A protein surface that mixes exposed hydrophobic side chains with charged ones sets a binding partner two tasks at once: it must cover the nonpolar groups, and it must leave the neighbouring charges either paired or in water. The cupin domain-containing (S)-ureidoglycine aminohydrolase protein from Actinomycetes offers such a site. One loop carries a proline, a tryptophan, a leucine and another proline between acidic residues, and beside it a glycine-containing loop leads to a methionine and an arginine. The binder considered here is an antibody Fv.

Target sequence: MTALPAAGTAVVDLVLAHEPLPADEVMSGAPTTAIAVLDDTGDREIGIWEMTPGTARDTEVDELFIVLSGRAIVVFEDPWLPDLEVGPGSVVRLAEGMRTTWTVTETLRKVYIA

Starting heavy and light variable domains: VH: QVQLQESGPGLVKPSETLSLTCTVSGFTSSFYSIHWVRQAPGKGLEWLGVIKLNGRTGYNTPFTSRLTISVDTSKNQFSLKLSSVTAADTAVYYCARLDRKMSTHWGQGTLVTVSS VL: EIVLTQSPDFQSVTPKEKVTITCRASQSVYSFLHWYQQKPDQSPKLLIKHASTLESGIPSRFSGSGSGTDFTLTINSLEAEDAATYYCQQSFSKPWTFGQGTKLEIK

Folding the sequences together gives this model.
């Protein structure tokens, strides 16, 4: 288990270990992702997620996220929701079961609470 | 503040094309999609299709050969065309705006009667 | 495509009573199930979105619950203005589908 220290954690400049996305999720480019868990001691997980440029499909979980850096367009395939442009300072809630397509144009780093 | 208004002819002859316009006003953002739904007299609600502001569409399967939904973003106008109509296409036609919060806002609807 | 089956089709109800309407989906829709009210000659009005979230401006006597395949709309302490037809609607998968409707009348 990982716990956020009482003094807090600086997340903007953390170096993250990336892995390629599964090929069946990738629609274009060669995007990679990284996850770092900051706290998983409570009812929710708090972490960092990062994705490099490319387009990939995903099925979402219940999640609140805040974008620290980068840019992407999130297309909601199901349910049919309007497209969402995200960049630094975006705060977004995703619901379990949403099927999305993420097109990242600048490497995007977000803090998530899931 | 957001308003939708459907418009078009109330009477259409069989085999012709039903053509409707939905005008959206009450400006805020481009973060919405427009759905078309119809209701035959005394019947339930039937989803026809959807369009996003970038022109991307989705159609209910029975209508894929007859239905075209389009947008003119300069006018915030959305169009529905349904070809080869029959009496079974007689209904009240609604446009509905779906936003990112999963809220919908509906126009008042317009009755289209298919009759000779 | 996902079939939504409501129960009951019709109910005659005394004011101040609690009313329960159910909606069953033919496959899981997670929480992408919404409830609408429609009065004669009016457009549908969204009451509850995402299974249980009350739409802005809707009285708190309306509530929704459920997830997956089984959903419930509850009207706590029915008022005369609540006479209407109620529909569930799923948005999880295209096409949108609606339940057949439940007509509520006031005794």
């Amino acid at each position: 288990m990982t716990a956020l220290p009482a003094a807090g954690t600086a997340v903007v400049d953390l170096v993250l270990a990336h892995e390629p996305l599964p090929a069946d999720e990738v629609m274009s480019g060669a995007p990679t992702t990284a996850i770092a868990v900051l706290d998983d001691t409570g009812d929710r997980e708090i972490g960092i997620w990062e994705m490099t440029p490319g387009t990939a499909r995903d099925t979402e979980v219940d999640e609140l996220f805040i974008v620290l850096s980068g840019r992407a367009i999130v297309v909601f395939e199901d349910p049919w929701l309007p497209d969402l442009e995200v960049g630094p300072g975006s705060v977004v809630r995703l619901a379990e079961g949403m099927r999305t397509t993420w097109t990242v144009t600048e490497t995007l780093r977000k803090v998530y609470i899931a | 503040q957001v308003q939708l208004q459907e418009s078009g002819p109330g009477l259409v002859k069989p085999s012709e094309t039903l053509s409707l316009t939905c005008t959206v006003s009450g400006f805020t953002s481009s973060f919405y999609s427009i759905h078309w739904v119809r209701q035959a007299p005394g019947k339930g609600l039937e989803w026809l299709g959807v369009i996003k502001l970038n022109g991307r569409t989705g159609y209910n399967t029975p209508f894929t050969s007859r239905l075209t939904i389009s947008v003119d973003t300069s006018k915030n106008q959305f169009s529905l065309k349904l070809s080869s109509v029959t009496a079974a296409d007689t209904a009240v036609y609604y446009c509905a705006r779906l936003d990112r919060k999963m809220s919908t806002h509906w126009g008042q609807g317009t009755l289209v009667t298919v009759s000779s | 495509e996902i079939v939504l089956t409501q129960s009951p089709d019709f109910q005659s109800v005394t004011p101040k009573e609690k009313v329960t309407i159910t909606c069953r989906a033919s496959q899981s829709v997670y929480s992408f199930l919404h409830w609408y009210q429609q009065k004669p000659d009016q457009s549908p009005k969204l009451l509850i979105k995402h299974a249980s979230t009350l739409e802005s401006g809707i009285p708190s006597r309306f509530s929704g619950s459920g997830s997956g395949t089984d959903f419930t709309l509850t009207i706590n302490s029915l008022e005369a203005e609540d006479a209407a037809t109620y529909y569930c609607q799923q948005s999880f998968s295209k096409p949108w589908t609606f339940g057949q409707g439940t007509k509520l009348e006031i005794k």

The structures and all changes in binding described here come from a model that predicts complexes and rates their interfaces, and none is measured. Numbering runs sequentially along each chain and follows no antibody scheme. Antibody residues are marked heavy or light, and all others belong to the target.

In the starting design, heavy Val50, Lys52 and Arg56 gather around target Trp80, with the lysine also pairing with Asp83 and the arginine with Glu77. The third heavy loop, CDR-H3, covers Leu81 and Pro82, while aromatic residues of the light chain lie over Pro79 and the stretch from Ala95 to Arg99. Each mutant is made from the best design so far and compared with it.

Heavy R100I decreases predicted affinity. The original arginine, in CDR-H3, lies against target Pro82 and Leu84. The mutant cannot be placed reliably on the target, so its contacts are unknown, but a short side chain branched near the backbone may lack the reach to cover this surface.

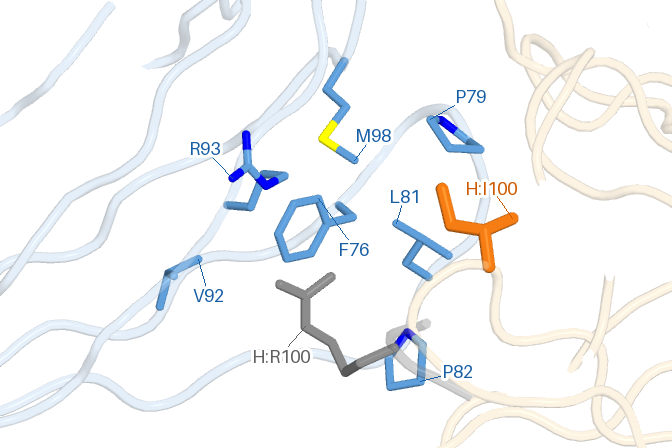
Heavy R100I is laid onto the earlier pose near target Phe76, Leu81 and Pro82, with the old side chain gray, the new one orange and target residues blue. These views use one predicted model apiece and draw its polar contacts as dashes; the text counts only contacts that most of the models share.

With light F32Y, computed binding goes down. This CDR-L1 phenylalanine spans both target loops, touching Pro79, Ala95, Gly97 and Met98. Tyrosine keeps the ring and adds a hydroxyl, which needs water or a hydrogen-bond partner. That demand may be hard to meet in the starting interface, although the modelled complex is too uncertain to show it.

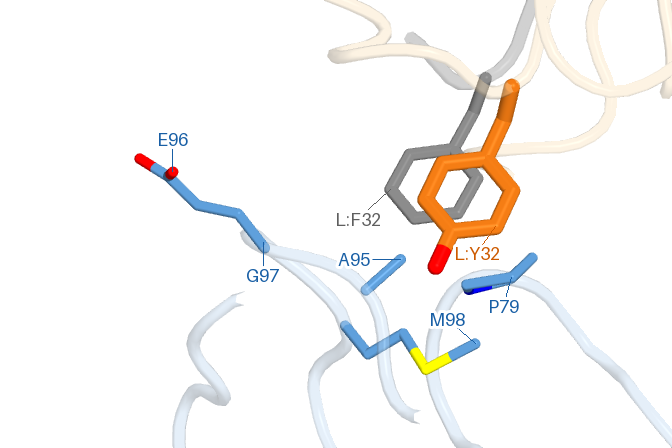
Light F32Y is shown with target Pro79 and Ala95 through Met98.

Light Y30K lowers predicted affinity. The tyrosine, also in CDR-L1, rests on target Glu96 and Gly97. A lysine could in principle pair with the glutamate, but no dependable binding geometry emerges. Glycine leaves the backbone exposed, and a flat ring probably covers such a surface better than a flexible charged chain.

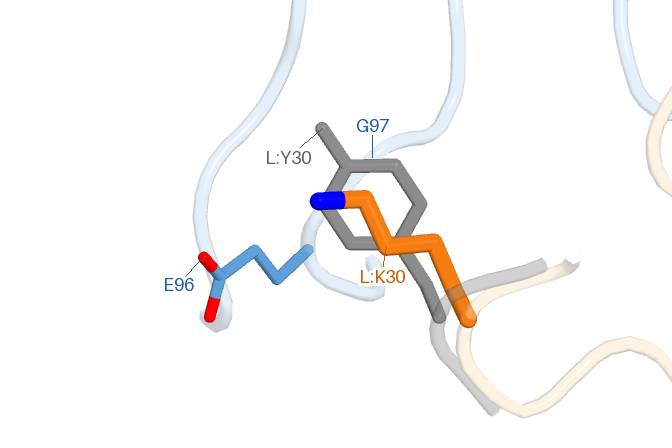
Light Y30K appears beside target Glu96 and Gly97.

For heavy G58Y + heavy D99L + light F32E, computed binding goes down. Heavy Gly58 only grazes Trp80, and heavy Asp99 only grazes Leu81 and Pro82, whereas light Phe32 is well packed. A carboxylate in place of that ring, next to Pro79 and Met98, is a plausible liability. The mutant's placement is uncertain, however, and the three effects cannot be separated.

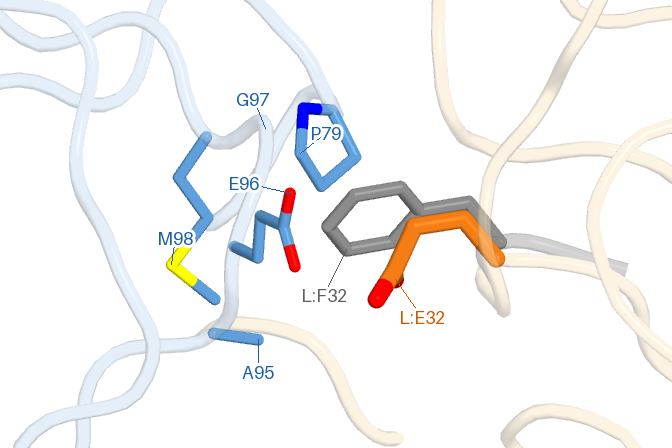
Light F32E is superimposed on the earlier pose, with target Pro79 and Ala95 through Met98.

Predicted affinity decreases with light Y30G + F32V + K94R. The mutant removes both CDR-L1 rings from the surface around Gly97. It also alters light Lys94, which touches Trp80 and makes a backbone hydrogen bond to Asp78. Lost aromatic coverage is a reasonable explanation, though there is no trustworthy structure to confirm it and no single substitution can be blamed.

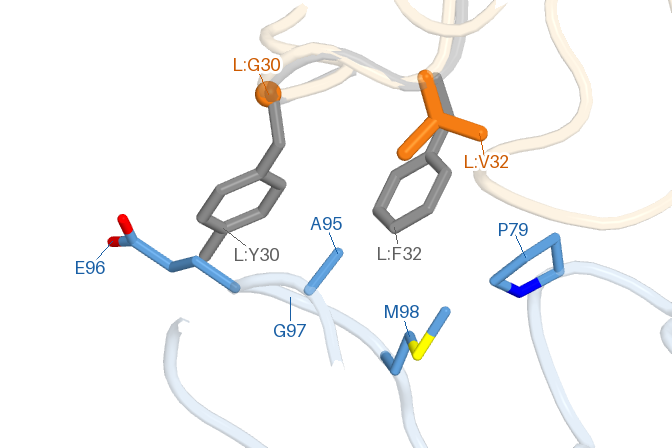
Light F32V and Y30G are laid onto the earlier pose beside target Pro79 and Ala95 through Met98.

Heavy L98V brings computed binding down. The leucine, in CDR-H3, meets target Leu81 in a simple aliphatic contact. Valine is also nonpolar but a carbon shorter, so it may fall short of its partner. The model leaves this complex unresolved, and the starting design remains the best so far.

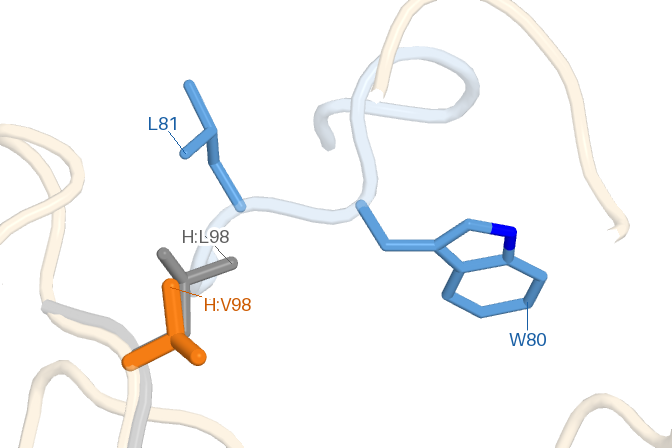
Heavy L98V is overlaid on the earlier pose next to target Trp80 and Leu81.

With heavy S33T, predicted affinity increases. The serine in CDR-H1 hardly reaches Trp80 and Pro82, whereas threonine fits against Trp80, Leu81 and Pro82 and forms a hydrogen bond to the Trp80 backbone. Its extra methyl group appears to fill space beside the hydrophobic loop. Elsewhere, light Phe32 gains contact with Glu96, and heavy Lys52 loses its hydrogen bond to the Leu81 backbone. The substitution is carried forward.

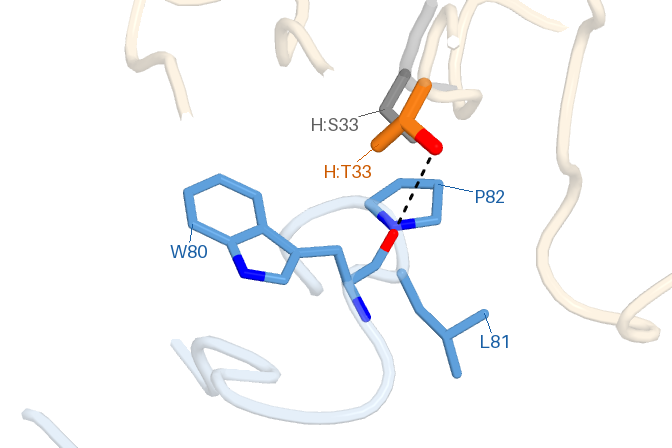
Heavy S33T is shown with target Trp80, Leu81 and Pro82.

Heavy M102L sends computed binding sharply down. In the best design so far, this CDR-H3 methionine only brushes target Leu81 and Met98, and the mutant has no well-defined position on the target. Such faint contacts do not explain so large a loss.

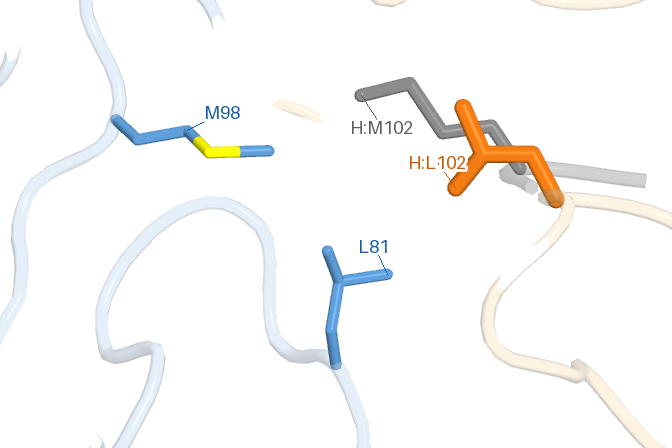
Heavy M102L is drawn near target Leu81 and Met98.

At the same position, heavy M102F greatly decreases predicted affinity. A larger ring might be expected to improve the marginal contact with Leu81 and Met98, but again no reliable complex results. Since leucine and phenylalanine are both hydrophobic, the position may depend on methionine's slender, flexible shape, perhaps to support the antibody's own loop.

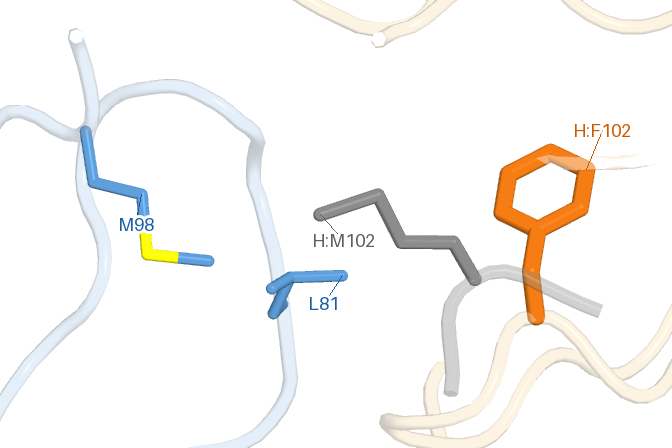
Heavy M102F is drawn near target Leu81 and Met98.

Light F92K leaves computed binding about the same. The CDR-L3 phenylalanine lies against Arg99 and makes a backbone hydrogen bond to it. Lysine gives up these contacts for a salt bridge with Asp78, while light Phe32 loses touch with Glu96. The ion pair seems roughly to repay what is lost, and the substitution is not kept.

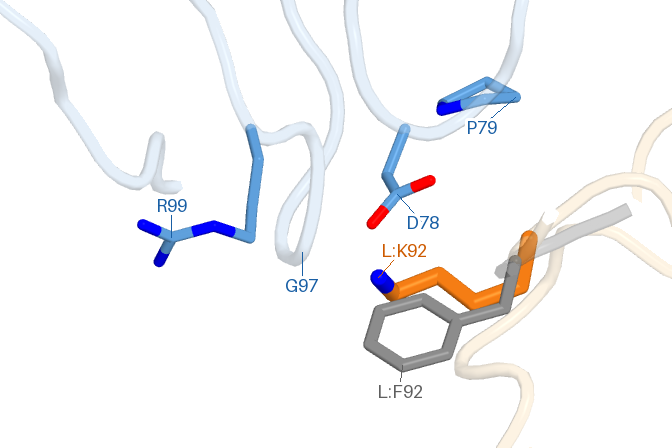
Light F92K is shown among target Asp78, Pro79, Gly97 and Arg99.

Heavy R100F + light F92Y + light K94L produces a large increase in predicted affinity. Light Tyr92 lies against Asp78, Pro79 and Gly97, with hydrogen bonds to Arg99 and the Gly97 backbone, so it combines ring packing with polar recognition. Light Leu94 settles against Trp80, which the lysine only skims in the preceding design. Heavy Phe100 finds no consistent partner, although the arginine it replaces touches Pro82 and Leu84 and bonds to the Asp83 backbone.

The surroundings shift too. Heavy Phe31 reaches Leu84, and heavy Lys52 moves its hydrogen bond from the backbone of Phe76 to that of Leu81, while heavy Leu98 leaves Leu81 and light Phe32 leaves Glu96. The light-chain contacts suggest a source for the gain, but none of the three substitutions is tested alone. All are carried forward.

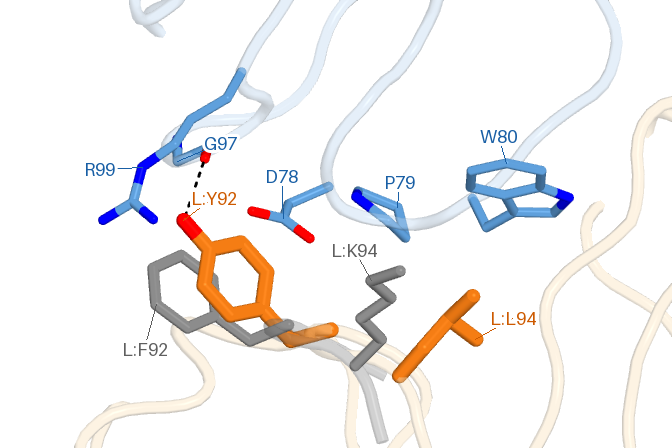
Light F92Y and K94L appear with target Asp78, Pro79, Trp80, Gly97 and Arg99.

Computed binding goes up with heavy T33V. In the best design so far, the threonine contacts only Pro82 and no longer makes its hydrogen bond. Valine has nearly the same shape, with a methyl in place of the hydroxyl, and it touches Trp80, Leu81 and Pro82. Heavy Leu98 also regains Leu81, and heavy Phe100 now meets Phe76 and Leu81. The order from serine through threonine to valine suggests that nonpolar bulk matters more here than hydrogen bonding. Valine is retained.

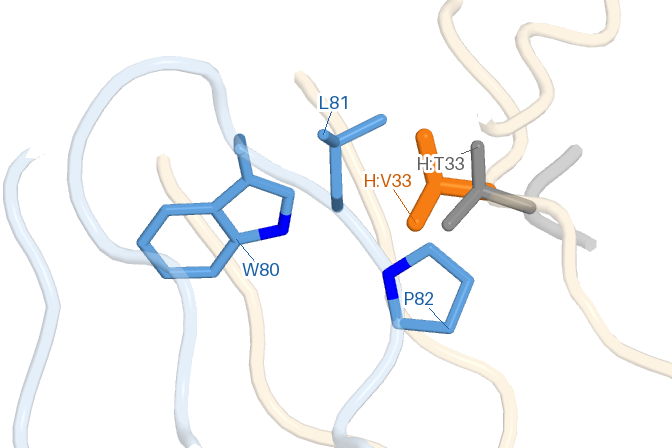
Heavy T33V is shown against target Trp80, Leu81 and Pro82.

With light Y30P + F32I + S93T, predicted affinity decreases steeply. The substitutions remove the ring covering Glu96 and Gly97 and the ring covering Pro79, Ala95 and Met98, and they change a serine that scarcely meets Asp78. Proline may also distort CDR-L1. The mutant cannot be positioned with confidence, so the loss is consistent with a need for aromatic residues in this loop without isolating that cause.

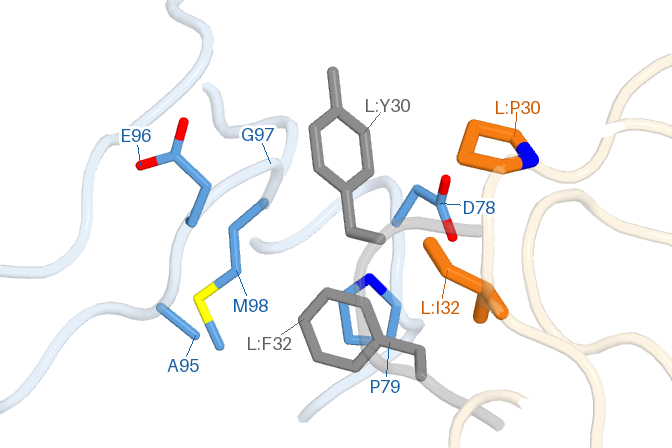
Light F32I and Y30P are drawn with target Asp78, Pro79 and Ala95 through Met98.

Heavy M102L, made in the present background, lowers computed binding by a wide margin. Here the methionine rests on Leu81, while leucine keeps no lasting contact with the target. Heavy Phe31 also loses Pro82 and Leu84, and heavy Val33 loses Trp80. These losses in a different antibody loop suggest that the methionine helps to hold the wider binding surface in shape.

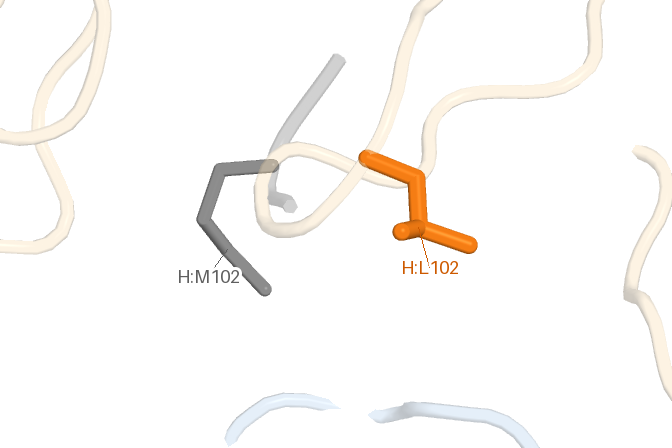
Heavy M102L is shown with the old binder laid onto the new pose and no target residue near enough to be drawn.

Light Y30N + S93R + L94I causes a large decrease in predicted affinity. Light Asn30 makes only glancing contact with Glu96 and Gly97, which the tyrosine covers. Light Arg93 turns a marginal contact with Asp78 into a salt bridge, but it also brings positive charge close to target Arg99. Light Ile94 still touches Trp80. Elsewhere, heavy Phe100 loses Phe76, heavy Met102 loses Leu81 and light Tyr92 loses its packing against Gly97. Reduced coverage and charge repulsion may together outweigh the new ion pair, and none of the substitutions is kept.

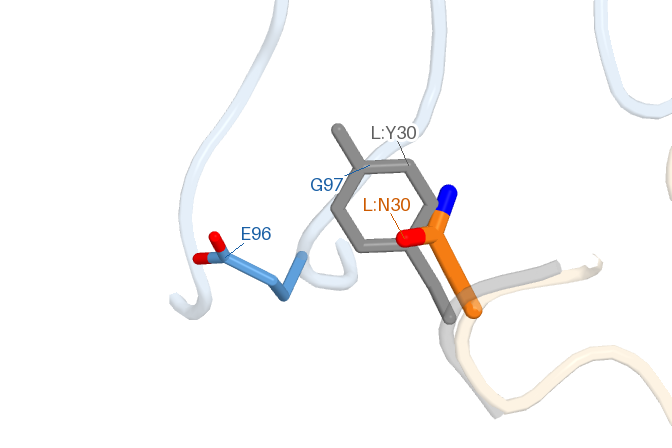
Light Y30N is shown beside target Glu96 and Gly97.

Light S91F increases predicted affinity. The small CDR-L3 serine is almost out of reach of Pro79 and Trp80, whereas phenylalanine lies against Pro79. Aromatic faces pair well with proline rings, which probably accounts for the gain. Light Phe32 also picks up Gly97. Heavy Met102 loses its contact with Leu81, a further hint that its value lies beyond that contact. This mutant becomes the best design so far.

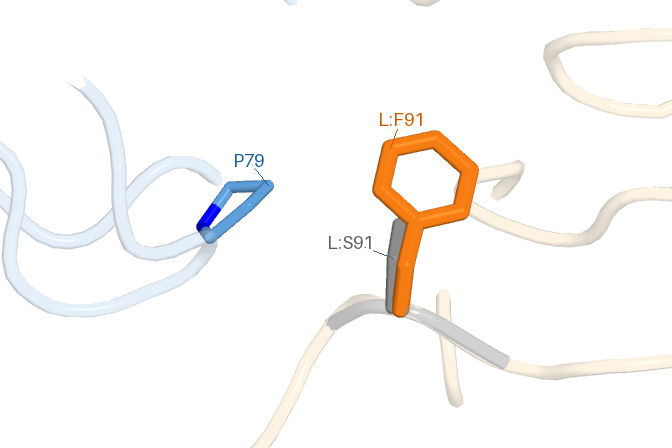
Light S91F is drawn with target Pro79.

Computed binding is essentially unchanged by light F32Y in this background. Tyrosine keeps Pro79 and Gly97, gives up Ala95 and Met98, and adds a hydrogen bond to the Glu96 backbone, while light Tyr92 loses its packing against Arg99. The polar gain seems to offset the lost packing. The same substitution is unfavourable in the starting design, so its cost appears to depend on the surrounding interface. Phenylalanine stays.

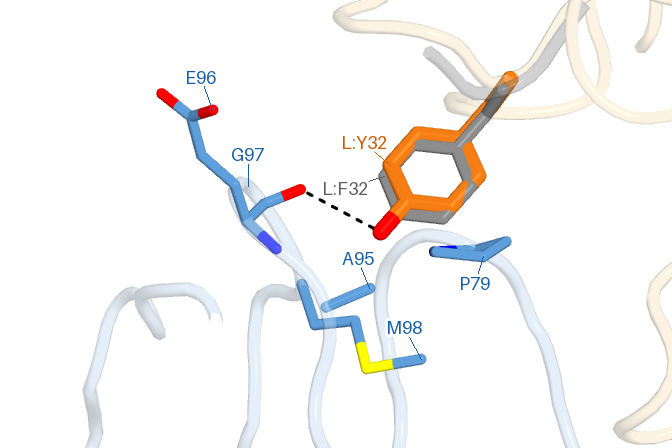
Light F32Y appears with target Pro79 and Ala95 through Met98.

With light F91W, predicted affinity holds about level. Tryptophan lies against Pro79 just as phenylalanine does, and its larger ring finds no additional partner. A single ring is apparently enough to cover the proline, and phenylalanine is retained.

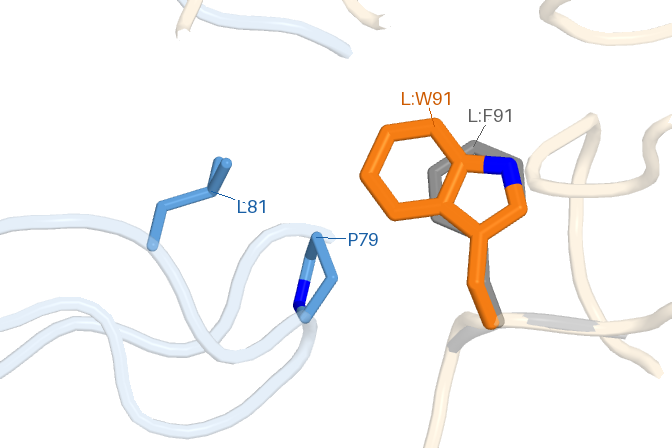
Light F91W is shown with target Pro79 and Leu81.

The best design overall differs from the start by heavy S33V + R100F and light S91F + F92Y + K94L. Its predicted affinity is far higher than that of the starting design, and its interface is modelled with confidence.

Final heavy and light variable domains: VH: QVQLQESGPGLVKPSETLSLTCTVSGFTSSFYVIHWVRQAPGKGLEWLGVIKLNGRTGYNTPFTSRLTISVDTSKNQFSLKLSSVTAADTAVYYCARLDFKMSTHWGQGTLVTVSS VL: EIVLTQSPDFQSVTPKEKVTITCRASQSVYSFLHWYQQKPDQSPKLLIKHASTLESGIPSRFSGSGSGTDFTLTINSLEAEDAATYYCQQFYSLPWTFGQGTKLEIK

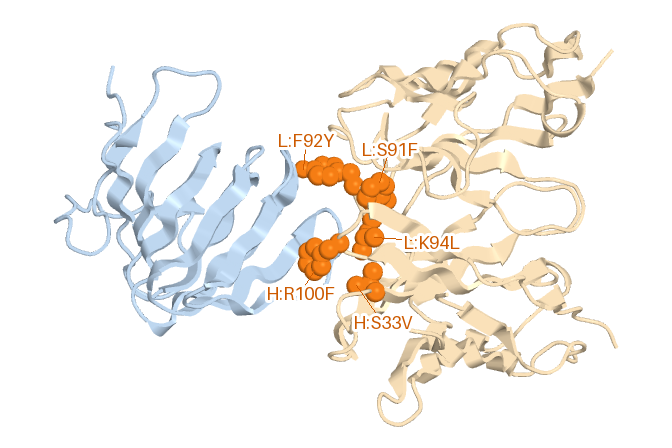
The whole final complex has the target in pale blue, the antibody in pale orange and the side chains that differ from the start as orange spheres.

The predictions favour a binder that surrounds the target loop from Pro79 to Pro82 with closely fitted nonpolar side chains. Valine is the best of those tried at heavy position 33, where it meets Trp80, Leu81 and Pro82. Heavy Val50 and light Leu94 flank Trp80, heavy Leu98 reaches Leu81, and phenylalanine or tryptophan at light position 91 covers Pro79. Heavy Phe31 and Phe100 extend the patch to Leu84 and Phe76. Polar recognition lies at the rim, where heavy Lys52 and Asn54 engage Asp83 and heavy Arg56 pairs with Glu77, although these residues are never varied.

Over the neighbouring loop around Gly97, the predictions favour aromatic rings: light Tyr30, light Phe32 and light Tyr92, which also supplies hydrogen bonds. The support for light Tyr92, light Leu94 and heavy Phe100 applies to them as a group. The changes to avoid are replacing the CDR-L1 rings with small, aliphatic or charged residues, shortening heavy Leu98, putting isoleucine at heavy position 100 and, more tentatively, adding an arginine at light position 93 near target Arg99. Heavy Met102 is best left in place, because leucine and phenylalanine both sharply reduce computed binding there, however little of the target the methionine itself touches.